Side-chain replacements in an antibody against a HEPN domain protein

The target is a HEPN domain-containing protein from an unclassified member of Candidatus Aminicenantes, and the sequence used here may be a single domain of it. The binding site is mostly helical and includes a short loop between helices. The binder is an antibody Fv, made of heavy and light variable domains.

Target sequence: MQKVERWRIKQLESNLKDIASLLLKFGHPEWANVFLHYAEEAQGIYLARRFPVWQLKNLIRNIRFCFKQSSSLFNIPLQVIHNGRQSQKEIELVAEFHSLFHLLAELEEKLKEKIH

Starting design: VH: EVQLVESGGGLVKPGGSLKLSCAASGFTFNFFYMSWVRQTPEKRLEWVAMINMGDGITYYPDSVKGRFTISRDNAKNTLYLQMSSLRSEDTAMYYCARFTPLYGFDYWGQGTLVTVSS VL: DIQMTQSPASQSASLGESVTITCLASQTVNIYLAWYQQKPGKSPQLLIYAISKLADGVPSRFSGSGSGTKFSFKISSLQAEDFVSYYCQQLTNPPITFGGGTKLEIK

Predicted structure:
């Protein structure tokens, strides 16, 4: 029984690509590369004939791990300007993170599993 | 450029222990799966351990579970394999490899030889 | 666990010919199927991932195909450097397993 619609995986791939693009634009190429790899994994999940549950669960876990570290991705928008002022770019990145968390929460509900 | 350099191989008697190291550079080590893959004298490739990024969920085949421990030091960009209760069938070239689910093992080190012999 | 049965174990061929190597899985494998090349004295190198996608820098004479339990790897127009060993590898979930390998030898 497949519980996850493939269009949700396509949305995840697109969101991850957008985050990677913004991270590169902000001057964070190492983070951008990490999110490009996640986007490629999402594409593989989308294309898989038999739904790859292990890969999806681990992708969700690994994405969430990026936000649990002391040097978490949430700190990047706050470091855009020397005096701590927010910019239009920071607002765009935070919006993409919010969309990402919403997609991950929906996927976890469809899997009937919280992934930390 | 991605580089993986293994060390710590050698000759060990059955029942002995050995710790392998792999120095990584050229990529964001913290955010990739890392793995050990061995090649036996018969040229068979066998996956022996994998560690997820960050807080490190580990995976092992039954053949080494309980005897081998994979670990990582993300501050030093270094992967480890602690081997104990070694057997003659553990004799192999041990490769450090970077892993992603889609690509498989996309970068490999040159290997370090472990010989288990009485 | 998914066992991979790779055939043939060895194959002779001439320059310019084409060869096909097969991996059979004991259970259905998804798209997470890769092929590796190993030159003597060197570590394996990724050639093909996701059944049919070429890794960066891999010549187009290499190709992969298959689905379900049966997967094929083909080299068209064999070059001298292609007479080395090849392995398939699958991941549906751990454990990760490899085929037994194929040594390609020049006639």
């Amino acid at each position: 029984m497949q519980k996850v619609e493939r269009w949700r995986i396509k949305q995840l791939e697109s969101n991850l690509k957008d985050i990677a693009s913004l991270l590169l634009k902000f001057g964070h190429p190492e983070w951008a590369n990490v999110f490009l790899h996640y986007a490629e994994e999402a594409q593989g999940i989308y294309l898989a004939r038999r739904f790859p549950v292990w890969q999806l669960k681990n992708l969700i876990r690994n994405i969430r791990f990026c936000f649990k570290q002391s040097s978490s991705l949430f700190n990047i928008p706050l470091q855009v300007i020397h005096n701590g002022r927010q910019s239009q770019k920071e607002i765009e990145l935070v919006a993409e993170f919010h969309s990402l968390f919403h997609l991950l929460a929906e996927l976890e509900e469809k899997l009937k599993e919280k992934i930390h | 450029e991605v580089q993986l350099v293994e060390s710590g191989g050698g000759l060990v008697k059955p029942g002995g222990s050995l710790k392998l190291s792999c120095a990584a550079s050229g990529f964001t080590f913290n955010f990739f799966y890392m793995s050990w893959v061995r090649q036996t004298p018969e040229k068979r490739l066998e996956w022996v351990a994998m560690i997820n990024m960050g807080d490190g969920i580990t995976y092992y085949p039954d053949s080494v579970k309980g005897r081998f421990t994979i670990s990582r030091d993300n501050a030093k960009n270094t992967l480890y394999l602690q081997m104990s209760s070694l057997r003659s069938e553990d004799t192999a070239m041990y490769y450090c490899a970077r892993f992603t689910p889609l690509y498989g093992f996309d970068y490999w080190g040159q290997g370090t030889l472990v010989t288990v012999s009485s | 666990d998914i066992q991979m049965t790779q055939s043939p174990a060895s194959q002779s061929a001439s320059l310019g010919e084409s060869v096909t190597i097969t991996c059979l899985a004991s259970q259905t494998v998804n798209i997470y199927l890769a092929w590796y090349q190993q030159k003597p004295g060197k570590s394996p190198q990724l050639l093909i991932y996701a059944i049919s996608k070429l890794a960066d820098g891999v010549p187009s004479r290499f190709s992969g195909s298959g689905s379900g339990t049966k997967f094929s790897f083909k080299i068209s127009s064999l070059q001298a450097e292609d007479f080395v060993s090849y392995y398939c590898q699958q991941l549906t979930n751990p454990p990760i397993t490899f085929g037994g390998g194929t040594k390609l030898e020049i006639k």

All structures and outcomes here are computed predictions, and real binding may differ. Antibody residues carry the prefix H: or L: for the heavy or light chain, while target residues have no prefix. Numbering runs sequentially along each chain.

In the starting model, the first heavy-chain binding loop, CDR-H1, meets a hydrophobic patch around Trp31 and Phe65. CDR-H2 lies along Trp54, Asn58, Arg61 and Asn62, and CDR-H3 faces His37, Glu40 and Glu41. The light chain covers the stretch from Gly44 to Gln55. Each variant is built on the best design so far, called the reference, and compared with it.

H:Gly54Met, in CDR-H2, is predicted to bind more weakly than the reference. The glycine only grazes Phe65, and the model gives no reliable placement for the methionine, so the contacts cannot explain the loss. The starting design remains the reference.

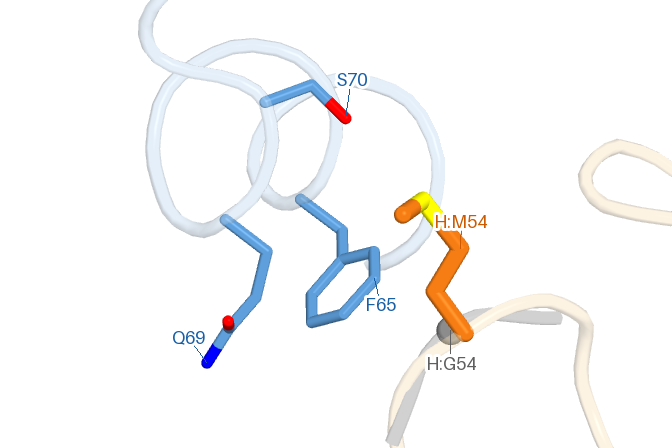
H:Gly54Met near Phe65, Gln69 and Ser70, with the old residue in gray, the new in orange and target residues in blue. In every panel, a dashed line is a polar contact in that particular model; the text follows the consensus of the predictions, so the two can differ.

The H:Tyr103Arg variant, altered in CDR-H3, is predicted to perform far better than the reference. Tyrosine rests against His37 and hydrogen-bonds to Glu40, whereas arginine lies along Glu40 and forms a salt bridge with it. Elsewhere, H:Met53 gains contact with Phe65 and L:Leu91 leaves Trp54. Giving the carboxylate a positive partner in place of a neutral hydroxyl is the likely source of the gain. This variant becomes the reference.

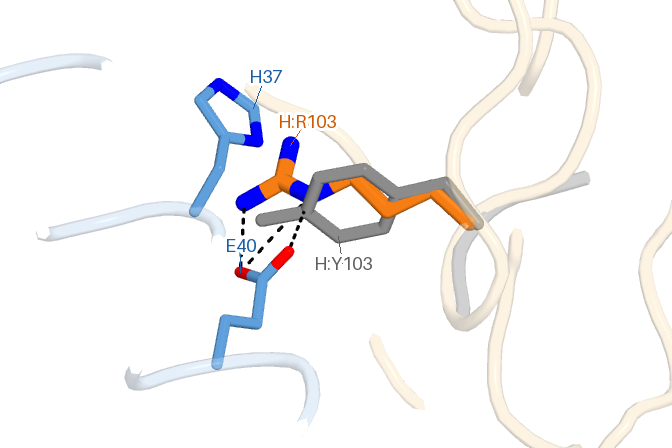
H:Tyr103Arg with His37 and Glu40.

If H:Leu102Arg is made at the neighbouring position, the reference is expected to remain by far the better binder. Both side chains lie against Glu40, and arginine adds a hydrogen bond to Gln43 but no salt bridge. H:Thr100 gains contact with His37, while L:Tyr32 shifts from Pro52 and Gln55 to Gly44, and L:Asn30 loses its packing against Arg50. The light-chain disturbance may outweigh the new bonds, and leucine stays.

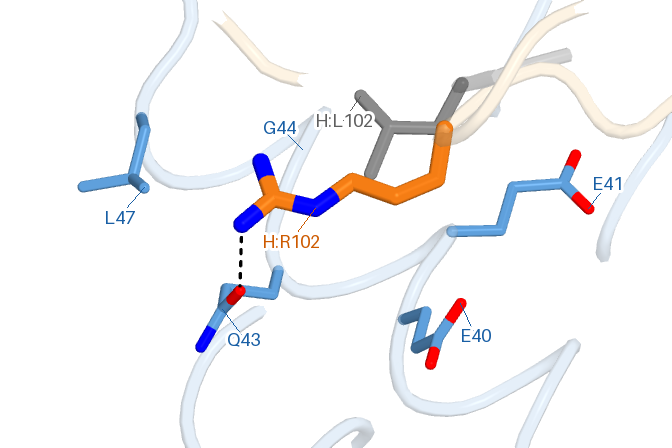
H:Leu102Arg with Glu40, Gln43 and Gly44.

Modelling places L:Thr92Ile, in CDR-L3, below the reference. The hydrogen bond to Gln55 comes from this residue's backbone and survives the replacement. However, L:Asn93 loses contact with Trp54, and L:Asn30 no longer rests against Arg50. The larger, nonpolar side chain appears to unsettle nearby residues without adding a contact of its own, so threonine is retained.

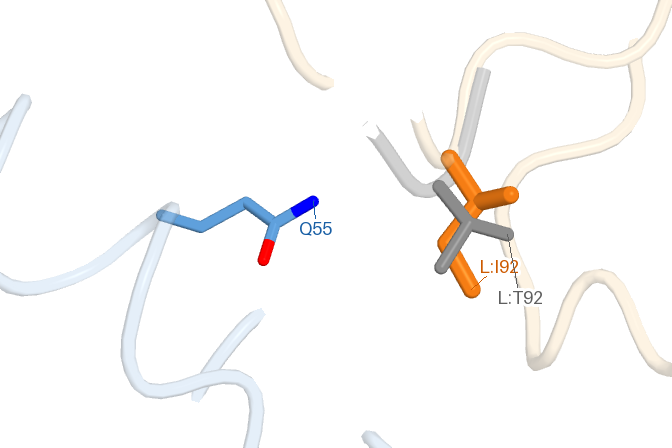
L:Thr92Ile beside Gln55.

After H:Phe31Trp, in CDR-H1, predicted binding is reduced. Either ring sits against Trp31, Val34, Phe65, Cys66 and Gln69, so the larger indole finds no new partner, and H:Met53 loses its contact with Phe65. Phenylalanine probably fills this largely hydrophobic patch well enough already, and it is kept.

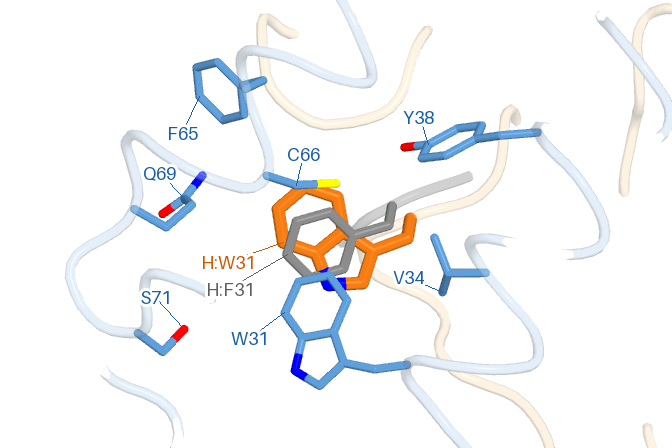
H:Phe31Trp among Trp31, Val34, Phe65 and Cys66.

The H:Pro101Arg variant shows greatly reduced binding in the prediction. The CDR-H3 proline rests against Glu41, but the arginine cannot be placed with confidence, which leaves the structural cause unknown. A nearby acidic residue is evidently no guarantee that a positive charge will help. Proline stays.

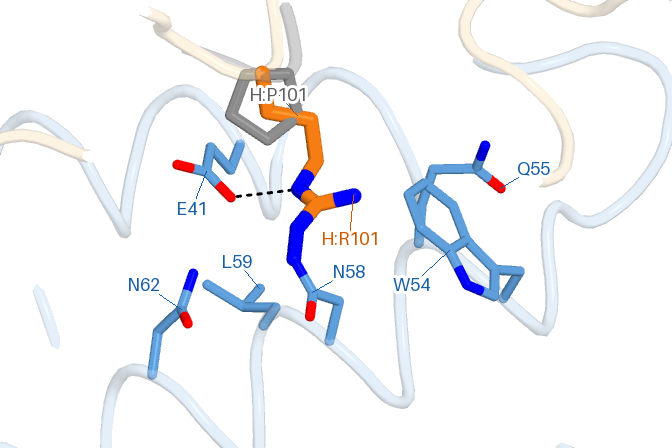
H:Pro101Arg with Glu41, Trp54 and Asn58.

H:Thr100Ser, also in CDR-H3, is computed to be about equivalent to the reference. Threonine only brushes His37, and serine, smaller by a methyl group, makes no consistent contact, while H:Met53 picks up Tyr38. The methyl group seems to contribute little, and the reference is unchanged.

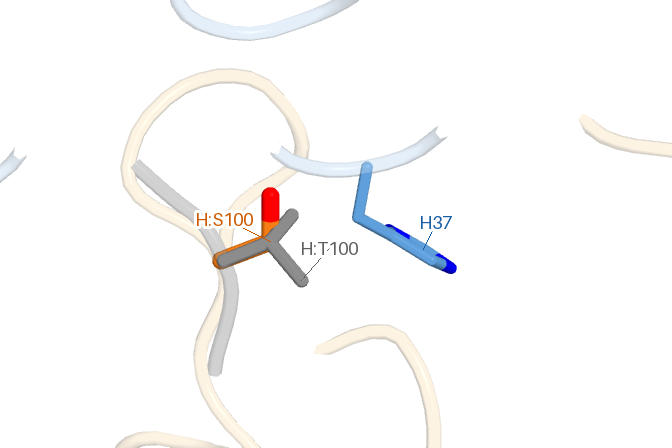
H:Thr100Ser beside His37.

Against the target, the CDR-L1 variant L:Tyr32Thr is predicted to perform far worse than the reference. Tyrosine lays its ring against Pro52 and Gln55, whereas threonine yields no dependable bound arrangement. A short, branched side chain probably cannot cover the same surface, although the uncertain model cannot confirm this. Tyrosine is retained.

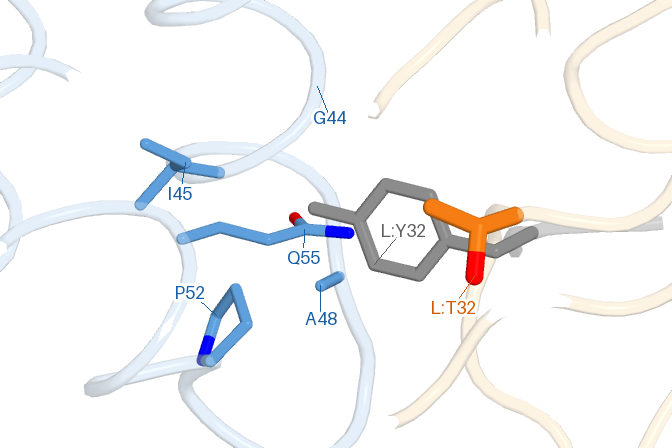
L:Tyr32Thr with Gly44, Pro52 and Gln55.

If H:Leu102Pro is introduced in CDR-H3, the reference is expected to be much the better binder. Proline still touches Glu40, and new contacts appear, including a hydrogen bond from L:Tyr49 to Glu40, though H:Thr28 leaves Glu30. These changes do not readily explain so large a loss. Proline restricts the backbone and removes its amide hydrogen, but since arginine also fares badly, the nonpolar shape of leucine may be what matters. Leucine is kept.

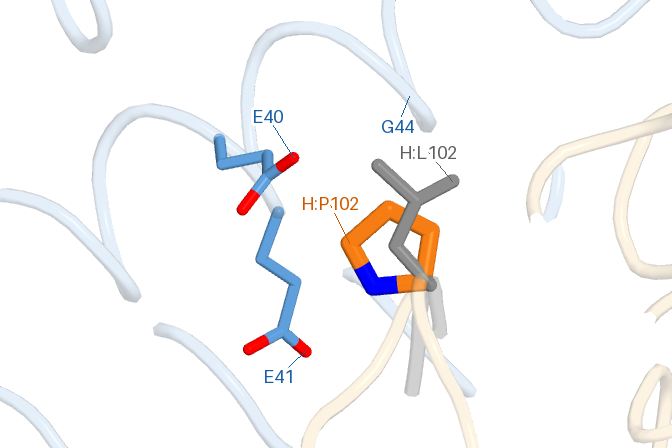
H:Leu102Pro with Glu40, Glu41 and Gly44.

Modelling of H:Gly54Met, now in the presence of H:Arg103, again places it below the reference. This time the methionine settles against Phe65, which glycine scarcely reaches, yet the added contact brings no net benefit. Both results would fit a CDR-H2 turn that needs the small size or backbone freedom of glycine, which stays.

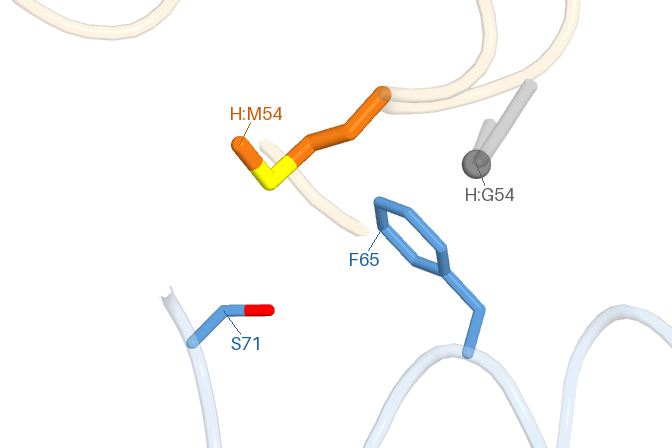
H:Gly54Met with Phe65 and Ser71.

Predicted binding falls after H:Tyr59Ile, in CDR-H2. Tyrosine both lies against Trp54 and hydrogen-bonds to Asn58, while isoleucine holds no steady contact with the target. L:Asn93 also loses Trp54, although H:Phe31 gains Ser71. The loss of an aromatic ring and its hydroxyl plausibly accounts for the result, and the replacement is dropped.

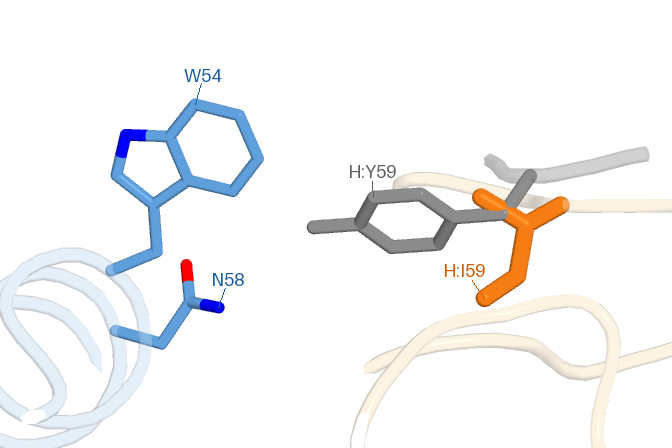
H:Tyr59Ile with Trp54 and Asn58.

The H:Asn30His variant shows essentially unchanged binding in the model. This CDR-H1 asparagine only skims Phe65 and Gln69, and histidine finds no lasting partner. In the other chain, L:Asn30 loses its packing against Arg50 at no evident cost. The heavy-chain position appears peripheral, and the reference stands.

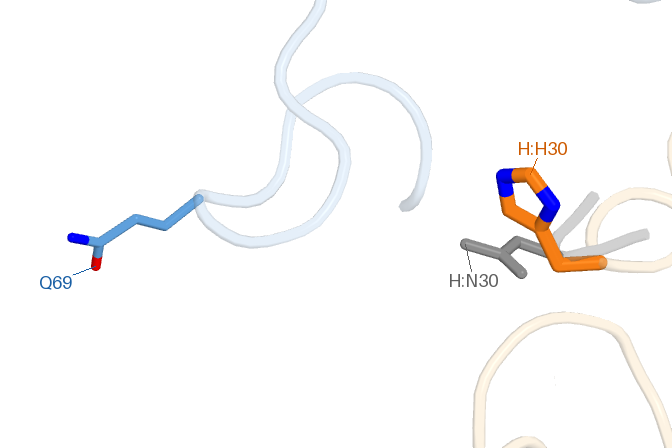
H:Asn30His near Gln69.

H:Pro101His, in CDR-H3, is predicted to be roughly equivalent to the reference. Histidine keeps the contact with Glu41, adds a backbone hydrogen bond to it, reaches Trp54, and both touches and hydrogen-bonds to Asn58. In exchange, H:Asn52 loses its hydrogen bond to Asn62 and L:Asn93 leaves Trp54. Gains and losses may cancel. Proline is retained, though the position can evidently accept a larger ring.

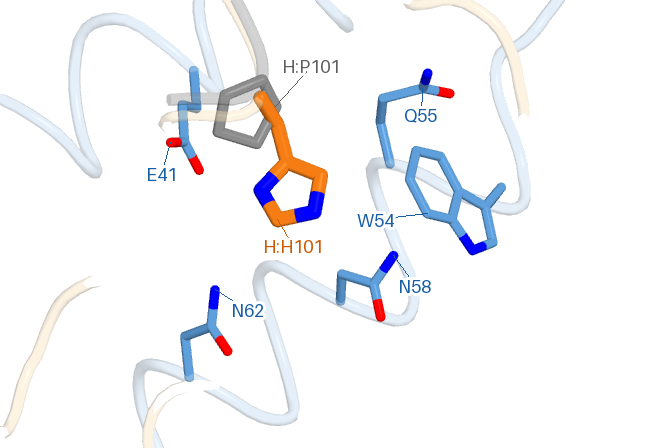
H:Pro101His with Glu41, Trp54, Asn58 and Asn62.

The H:Tyr59Arg variant is predicted to perform far worse than the reference. Arginine makes only glancing contact with Trp54 and lacks the tyrosine's hydrogen bond to Asn58, while H:Met53 gains Tyr38. Together with the isoleucine result, this suggests that Trp54 is best served by an aromatic neighbour here. Tyrosine stays.

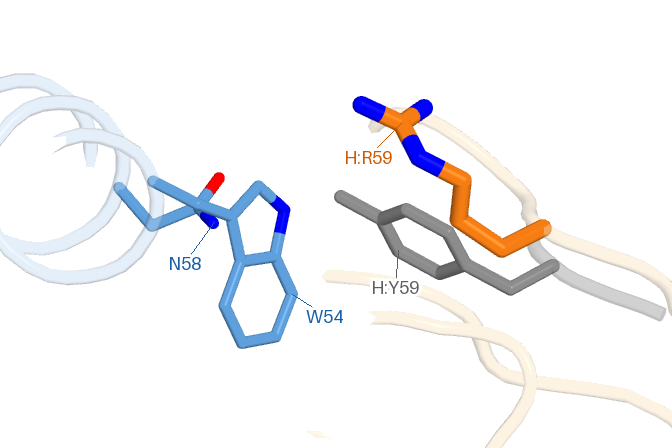
H:Tyr59Arg with Trp54 and Asn58.

If L:Asn30Gly is made in CDR-L1, the reference is expected to remain the better binder. Asparagine fits against Ala48 and Arg50 and hydrogen-bonds to the backbone of Arg49 and Arg50. Glycine, having no side chain, keeps none of these contacts, which probably loosens the hold on the target's loop. It is not adopted.

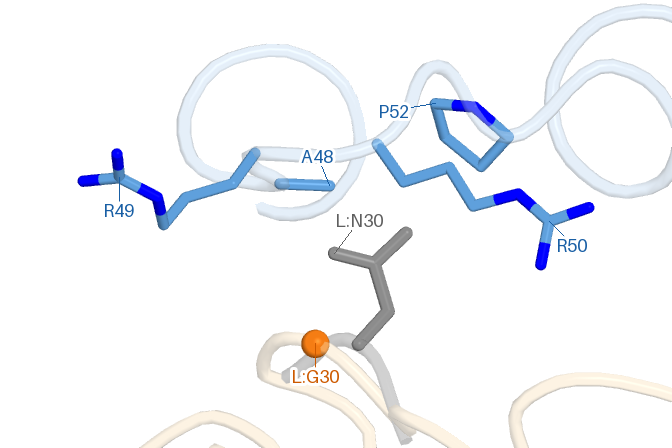
L:Asn30Gly with Ala48, Arg49 and Arg50.

Modelling places L:Asn30Asp above the reference. Aspartate has nearly the shape of asparagine and preserves the hydrogen bonds to the backbone of Arg49 and Arg50, while now resting against Ala48 and Arg49. Its negative charge likely suits the backbone amides and the two nearby arginines, although no salt bridge is seen. H:Met53 also gains Tyr38, but that contact appears in unimproved variants too. This variant becomes the reference.

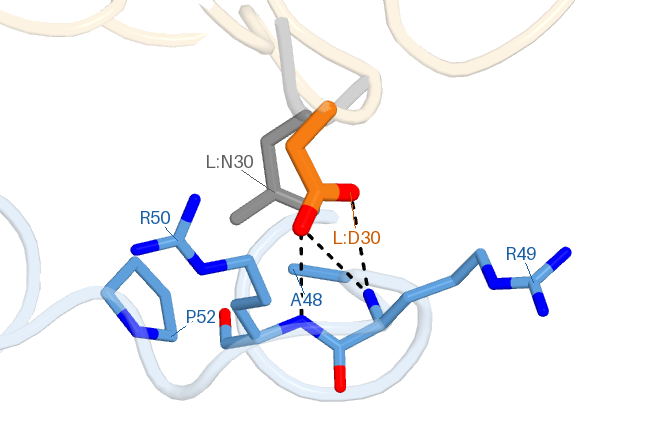
L:Asn30Asp with Ala48, Arg49 and Arg50.

The best design overall is H:Tyr103Arg/L:Asn30Asp. It is predicted to bind far better than the starting design, and its interface is modelled with moderate confidence.

Final design: VH: EVQLVESGGGLVKPGGSLKLSCAASGFTFNFFYMSWVRQTPEKRLEWVAMINMGDGITYYPDSVKGRFTISRDNAKNTLYLQMSSLRSEDTAMYYCARFTPLRGFDYWGQGTLVTVSS VL: DIQMTQSPASQSASLGESVTITCLASQTVDIYLAWYQQKPGKSPQLLIYAISKLADGVPSRFSGSGSGTKFSFKISSLQAEDFVSYYCQQLTNPPITFGGGTKLEIK

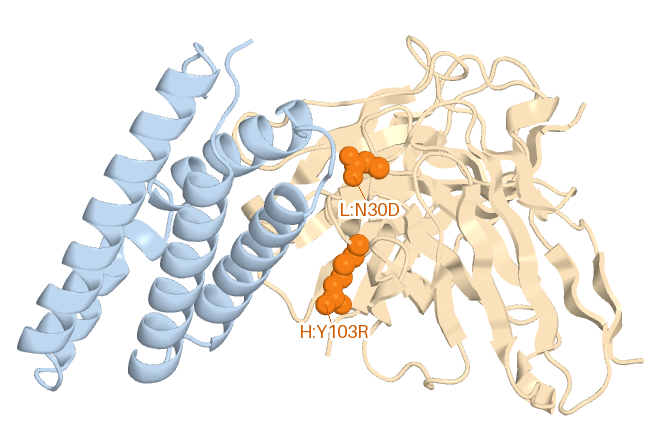
The final complex, with the target in pale blue, the antibody in pale orange, and the H:Arg103 and L:Asp30 side chains as orange spheres.

For this target, the predictions favor complementary charge at two particular places: arginine at H:103 to pair with Glu40, and aspartate at L:30 to accept hydrogen bonds from the backbone of Arg49 and Arg50. They also favor aromatic rings at three positions, with H:Phe31 on the patch around Trp31 and Phe65, H:Tyr59 against Trp54, and L:Tyr32 against Pro52 and Gln55. Leucine at H:102, glycine at H:54 and threonine at L:92 are preferred to the alternatives tried, while histidine at H:30 or H:101 and serine at H:100 are tolerated without gain.

The predictions disfavor removing the rings at H:59 and L:32, adding bulk at H:31, H:54 or L:92, and placing proline at H:102. They also disfavor arginine at H:101 or H:102, even though both face glutamates. Charge appears to help only where the side chain is positioned to use it, and an added contact is worth little if it displaces others.